# Nanobody design against the Petrotogaceae protease Prp

A tyrosine, set beside a second tyrosine on a helix, was the most distinctive residue of this site on the ribosomal processing cysteine protease Prp from Petrotogaceae. The binder was a nanobody (VHH), edited by a script that always worked from the current lead. Nothing was measured experimentally; all structures and binding effects were computational predictions.

Target sequence: MIKVSFNLKKREIEIKGHANFDEYGKDIVCSAVSVLTQFIAEIVKSEKVGKYIKKDGYLKINWSKDEMIDKLANYLYYALISIEESYPDNLKVEVNSK

Starting nanobody: QVQLVESGGGMVQPGGSLRLSCAASGFRIYRFGMSWVRRAPGKGPEWVSTIEVGNGDTYYADSVKGRFTISRDNAKNTLYLQMNSLKPEDTALYYCARDPSIRSGGYEYDYWGQGTQVTVSS

Computed backbone of the complex, before any changes:
Amino acid sequence: MIKVSFNLKKREIEIKGHANFDEYGKDIVCSAVSVLTQFIAEIVKSEKVGKYIKKDGYLKINWSKDEMIDKLANYLYYALISIEESYPDNLKVEVNSK
Amino acid sequence: QVQLVESGGGMVQPGGSLRLSCAASGFRIYRFGMSWVRRAPGKGPEWVSTIEVGNGDTYYADSVKGRFTISRDNAKNTLYLQMNSLKPEDTALYYCARDPSIRSGGYEYDYWGQGTQVTVSS
């Protein structure tokens, strides 16, 4: 189970865990989530508007106020809930507002 | 197709109560920020209340705070506005609106309902 938590008041995205996906399917949920989230992480770093912490099975992205990254985070959210709808046992997407 | 359909409006006396409903289709209501906005005769739109995506934190305009309660029923995919202690100043066409931003305070609504009329008079 991959869990993705958005807190856009704090401008933070946190990704934890691994998909418990059948090896026959090659863990496609983990790959899709990793590509989408790492893409945002690299933009945040390259634009010098924040940073990310990456460990095995863990990614946390933080950024300062930035209109482009705020929009990208919003698009990422909707992309991930589309994946969650197809694979609800493998991905959980949450939004925290506190 | 995204649709929002308001209902529950009507005529009430001052001090009365009404519960407005907004039935949503084409999307899951808990995945978006949702707001109530009202338009009084001869006036522009006035924000009334918002329920945020996620944990469902709620916010109210000062003019309705303590009298109105926004809520949602995720199983019925419906947004509600419970209006108590109604005043003549609450007379307006009430709309529900969808906020595509998951940040608090976005308030650029991409879909609106047709509205339901609330009339408060003696």

That tyrosine was target Y77. Numbering ran sequentially along each chain and followed no antibody scheme.

## The CDR2 and CDR3 loops

The first design changed the binder's G to Y at position 54 in CDR2 and I to F at position 102 in CDR3. The starting nanobody could not be placed reliably on Prp, so neither old residue had assignable contacts. With these edits, predicted binding weakened. The placement stayed uncertain, and neither aromatic ring could be singled out as the cause.

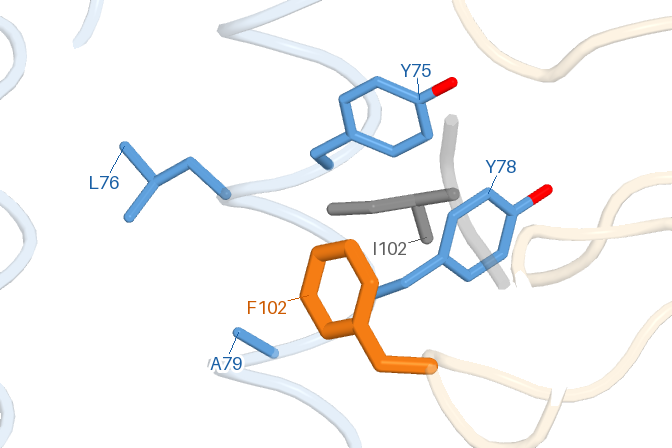
I (gray) to F (orange) at position 102, with the old binder laid onto the new pose and target Y75, L76, Y78 and A79 in blue. Only one of the repeated predictions is pictured each time, with dashes for its possible hydrogen bonds; a bond that most other predictions lack is treated as absent in the text.

The next design changed N to Y at position 55 and D to H at position 57, both CDR2 residues without known partners. Versus the current lead, still the starting sequence, it was predicted to bind worse. No dependable pose emerged to explain why.

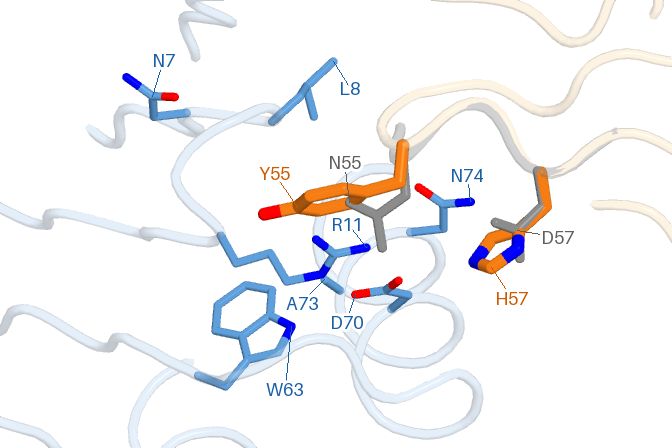
N to Y at position 55 and D to H at position 57, with the old binder laid onto the new pose, near target L8, R11, W63 and N74.

N to Y at position 55 was then tried alone, from the same unplaced start. Predicted affinity after this edit was reduced. The tyrosine was therefore unfavorable even without the histidine, though the structure remained too uncertain to supply a reason.

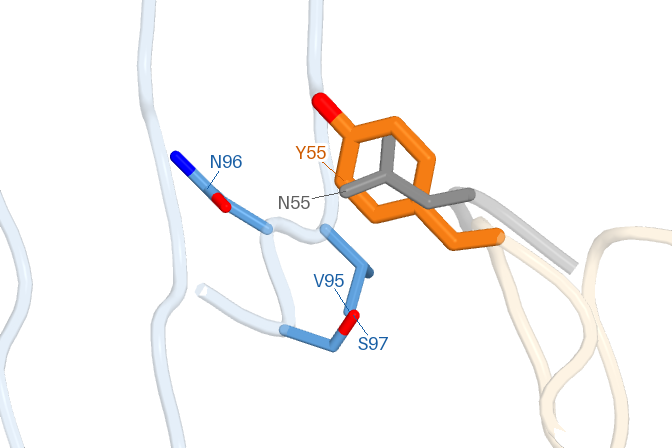
N to Y at position 55, with target V95, N96 and S97.

Another design changed I to L at position 102, whose contacts were still undefined. With this edit, modelled binding held about steady, and the start remained the lead. Moving the branch point of a hydrophobic side chain did not settle the pose.

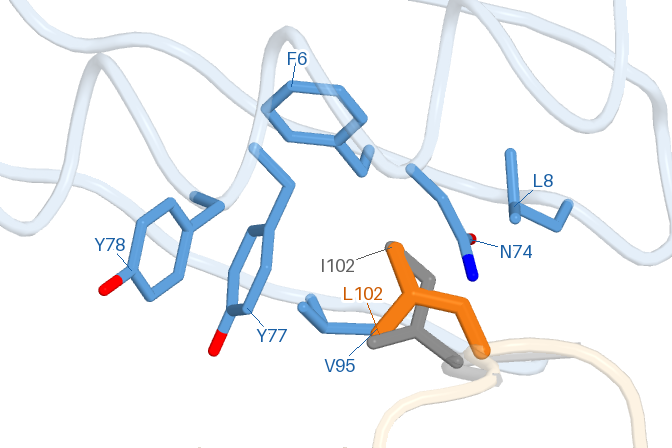
I to L at position 102, with target F6, L8, N74, Y77 and Y78.

Next came S to P at position 101, the neighboring CDR3 residue, likewise without assignable partners. Versus the current lead, this design was predicted to bind far better, and the edit was carried forward. The nanobody now had a well-defined pose, with P101 resting against target L8, N74, Y77 and Y78. Proline restricts the backbone and offers a nonpolar ring that pairs well with aromatics, so it may have both shaped the loop and suited the tyrosine pair.

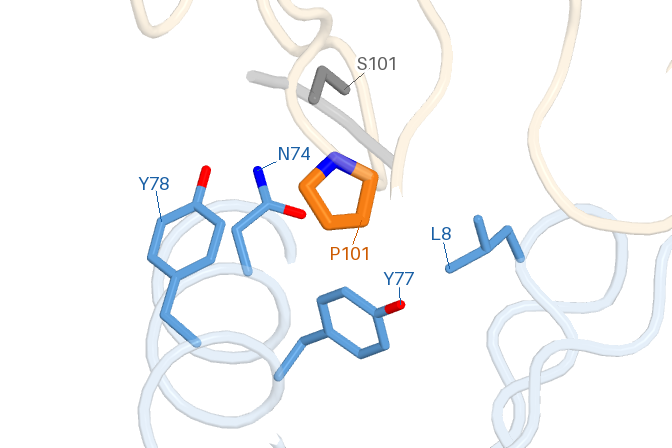
S to P at position 101, with target L8, N74, Y77 and Y78.

## The Y77 helix and the target's C-terminal stretch

A paired design changed R to M at position 31 in CDR1 and N to T at position 55. R31 had formed a salt bridge with target E84, lain against I81, and hydrogen-bonded to the V93 backbone and, through its own backbone, to Y77. N55 had only grazed target S97. Computed affinity after these edits was essentially unchanged, and neither was kept. M31 retained the Y77 bond and I81 contact but lost E84 and V93, while T55 remained marginal. The salt bridge thus seemed dispensable, unless something else compensated.

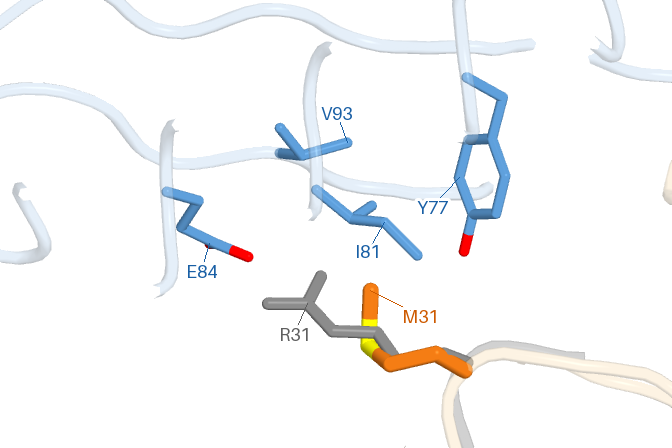
R to M at position 31, with target Y77, I81, E84 and V93.

The following design changed V to S at position 53 in CDR2 and P to M at position 101. V53 had touched target V95 and made a backbone hydrogen bond to S97, while P101 had met L8, N74 and both tyrosines. With these edits, predicted binding weakened sharply. The binder could no longer be placed with confidence. Losing the proline's restraint, the valine's nonpolar contact or both could have been responsible.

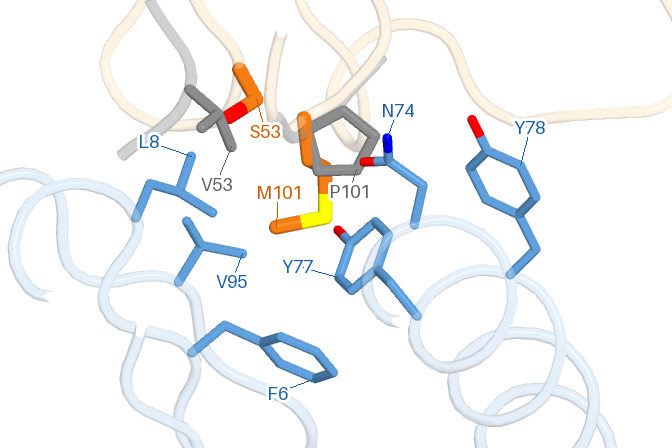
P to M at position 101 and V to S at position 53, with target L8, N74, Y77, Y78 and V95.

## CDR3 and the patch around target W63

I to F at position 102 returned as a single edit. I102 had contacted target L8, W63 and D70, with a backbone hydrogen bond to N74. Versus the current lead, the design was expected to bind better, and it became the lead. F102 kept those interactions and added packing against target F6, R11, A73 and N74, while binder R103 gained a backbone hydrogen bond to R11. The broad ring probably filled this patch more completely. Its earlier appearance in a weaker design had come with Y54 and without P101, so context evidently mattered.

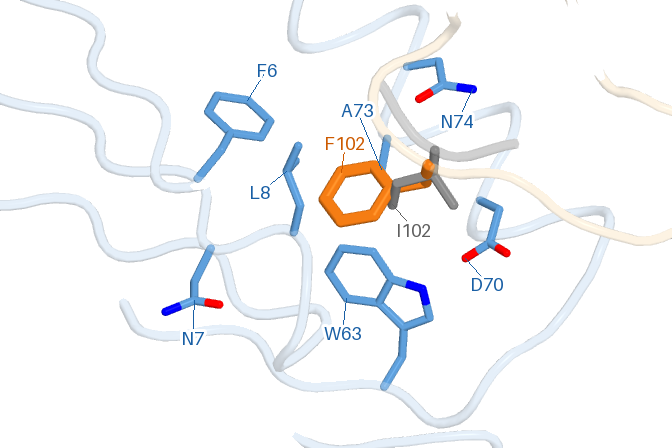
I to F at position 102, with target F6, L8, W63, D70, A73 and N74.

F to V at position 102 then replaced the ring that had spanned target F6, L8, R11, W63, D70, A73 and N74. Predicted affinity after this edit was greatly reduced. V102 held only the D70 contact and the backbone bond to N74, and binder S104 lost touch with target E67. Valine was apparently too short to reach across the patch.

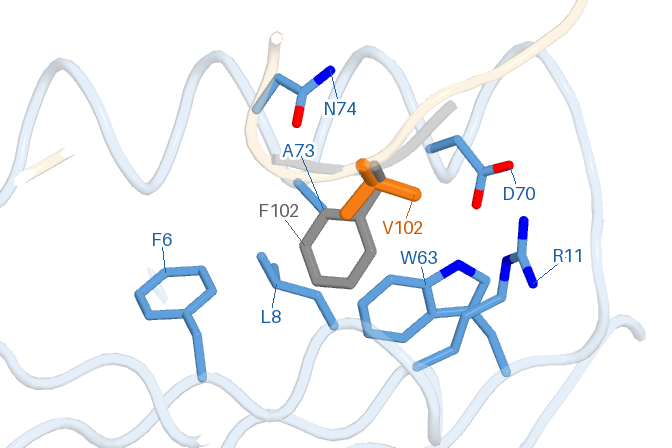
F to V at position 102, with target F6, L8, R11, W63 and D70.

F to L at position 102 replaced the same ring, with the same spread of contacts. With this edit, modelled binding weakened, and F102 stayed. L102 reached target L8 and D70 and kept the N74 bond, but missed W63 and A73, among others. Binder P101 picked up L8 again, while R103 lost its bond to R11. Leucine cost less than valine, which suggested that the patch rewarded greater nonpolar coverage.

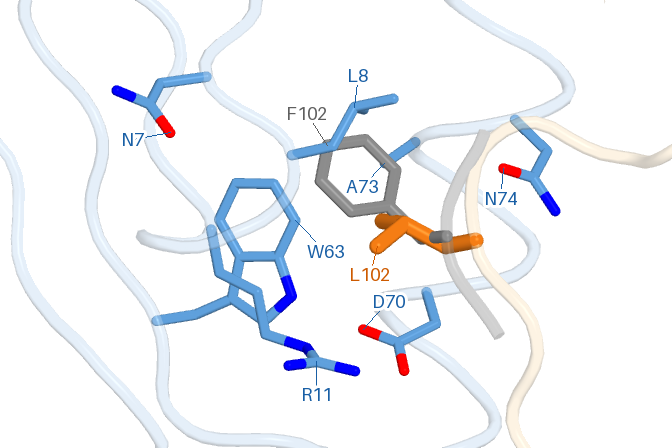
F to L at position 102, with target L8, R11, W63, D70 and N74.

## CDR1 and the tyrosine pair

One design combined F to M at position 32 in CDR1 with P to V at position 101. F32 had leaned on target Y77, Y78 and I81, and P101 on N74, Y77 and Y78. Versus the current lead, it was predicted to bind far worse. M32 touched only Y78, while V101 met L8 and Y77 and made a backbone hydrogen bond to N74. Removing both rings from the tyrosine pair plausibly loosened the fit, but the two effects could not be separated.

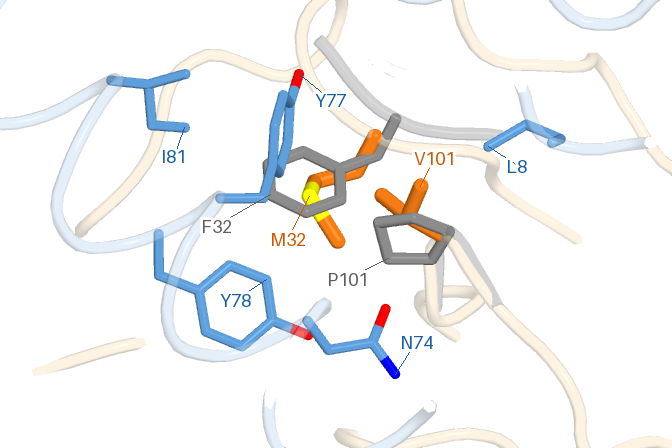
P to V at position 101 and F to M at position 32, with target L8, N74, Y77, Y78 and I81.

R to W at position 31 exchanged the arginine that had engaged target Y77, I81, E84 and V93. Computed affinity after this edit fell steeply. W31 kept Y77 and I81 and reached E85, but lost the E84 and V93 bonds, and binder F32 came off Y77. Binder E52 gained a contact with target S97. Because methionine had shed the same bonds without evident cost, the likelier problem was the bulky indole disturbing nearby packing.

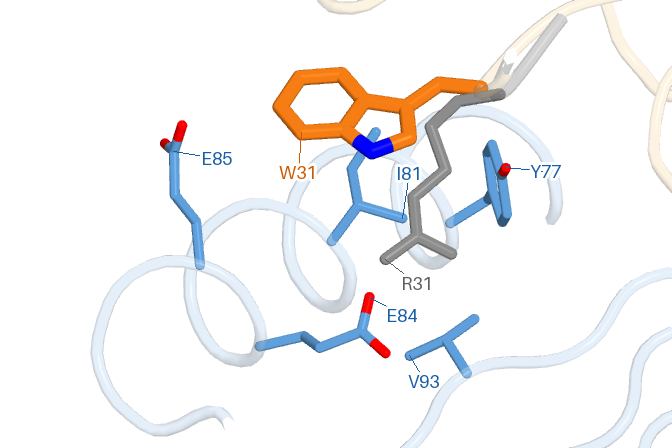
R to W at position 31, with target Y77, I81, E84, E85 and V93.

Another pair changed F to R at position 32 and P to L at position 101. Both old residues had touched the target tyrosines, with F32 also on I81 and P101 on N74. With these edits, predicted binding weakened greatly. R32 contacted only Y78, to which it also hydrogen-bonded. L101 spread over target F6, L8, Y77 and V95, with a backbone bond to N74. That wider reach may have been outweighed by a more flexible loop or by a charge on a largely nonpolar surface.

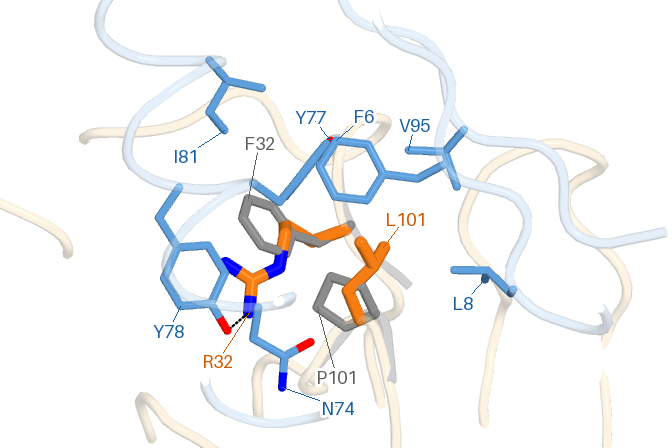
P to L at position 101 and F to R at position 32, with target F6, L8, Y77, Y78 and V95.

F to V at position 32 came alone, replacing the ring that had covered target Y77, Y78 and I81. Versus the current lead, the design was modelled to bind about equally well, and it was not adopted. V32 merely brushed Y78, which binder R98 now contacted, perhaps in compensation. This tolerance hinted that losing P101 had driven the paired losses, although M32 and R32 were never tested separately.

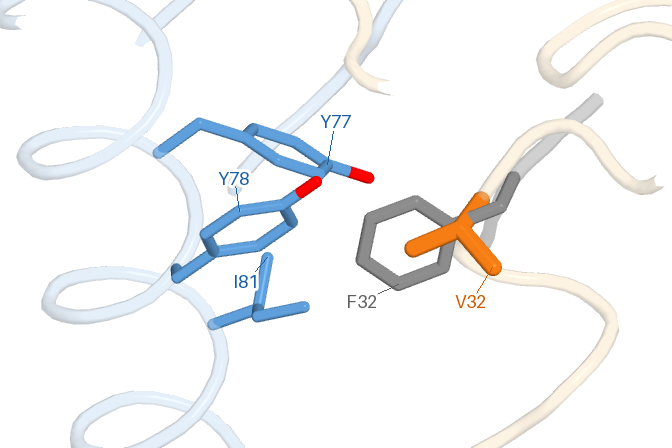
F to V at position 32, with target Y77, Y78 and I81.

## The surface around target E84 and V95

A further design changed R to K at position 31 and G to P at position 106 in CDR3. R31 had bonded to target Y77, E84 and V93 and touched I81, whereas G106 had no persistent partner. Predicted affinity after these edits improved, and both were carried forward. K31 preserved the salt bridge and hydrogen bonds but left I81, and P106 made no lasting target contact. Binder P101 regained target L8, while F102 lost F6, R103 lost its R11 bond and S104 lost E67. These contacts did not explain the gain. Proline may have stiffened CDR3, but neither edit was isolated.

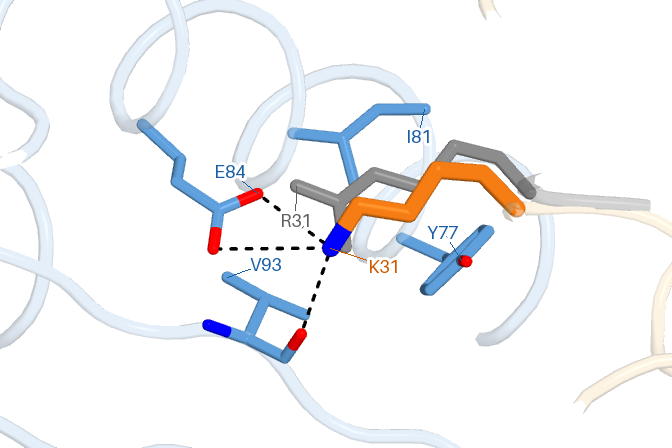
R to K at position 31, with target Y77, I81, E84 and V93.

V to E at position 53 altered the CDR2 residue that had rested on target V95. With this edit, predicted binding weakened, and the valine stayed. E53 still touched V95, so the cost probably came from holding a carboxylate against a nonpolar side chain without a countercharge.

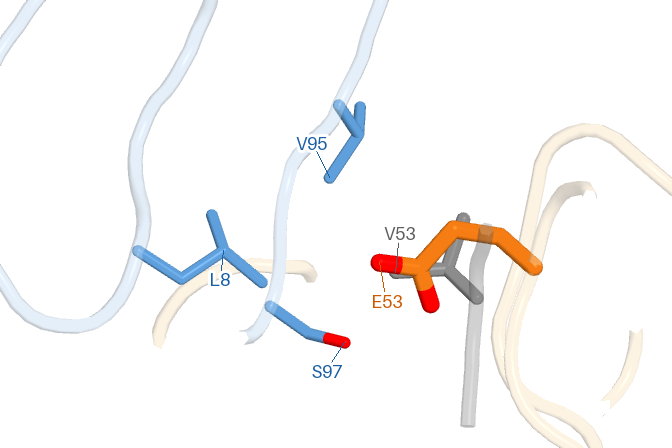
V to E at position 53, with target L8, V95 and S97.

## The whole interface

The best design carried R to K at position 31, S to P at position 101, I to F at position 102 and G to P at position 106. It was predicted to bind far better than the start, through a confidently modelled interface.

Final nanobody: QVQLVESGGGMVQPGGSLRLSCAASGFRIYKFGMSWVRRAPGKGPEWVSTIEVGNGDTYYADSVKGRFTISRDNAKNTLYLQMNSLKPEDTALYYCARDPPFRSGPYEYDYWGQGTQVTVSS

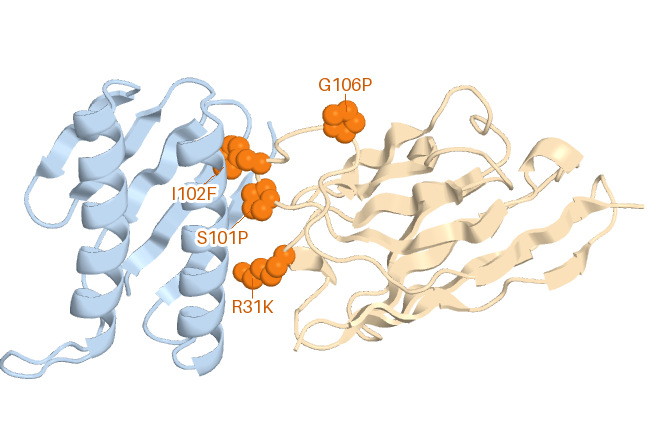
The final complex, with the target pale blue, the binder pale orange and the side chains that differed from the start as orange spheres.

The predictions favored a binder anchored through CDR3, with proline at position 101 against target L8, N74 and Y77, and phenylalanine at position 102 across L8, R11, W63, D70, A73 and N74. Position 31 suited a long, flexible side chain, and lysine facing target E84 did best when paired with proline at position 106. Position 32 accepted phenylalanine or valine, and position 53 favored nonpolar valine against target V95. Polar links from binder E52, D57 and D110 to target S97, K98 and Y78, respectively, completed the interface, though none was tested alone.

The predictions argued against smaller aliphatic residues at position 102, tryptophan at position 31 and glutamate at position 53. They also discouraged replacing P101: every design that did so, always alongside another edit, was expected to bind far worse.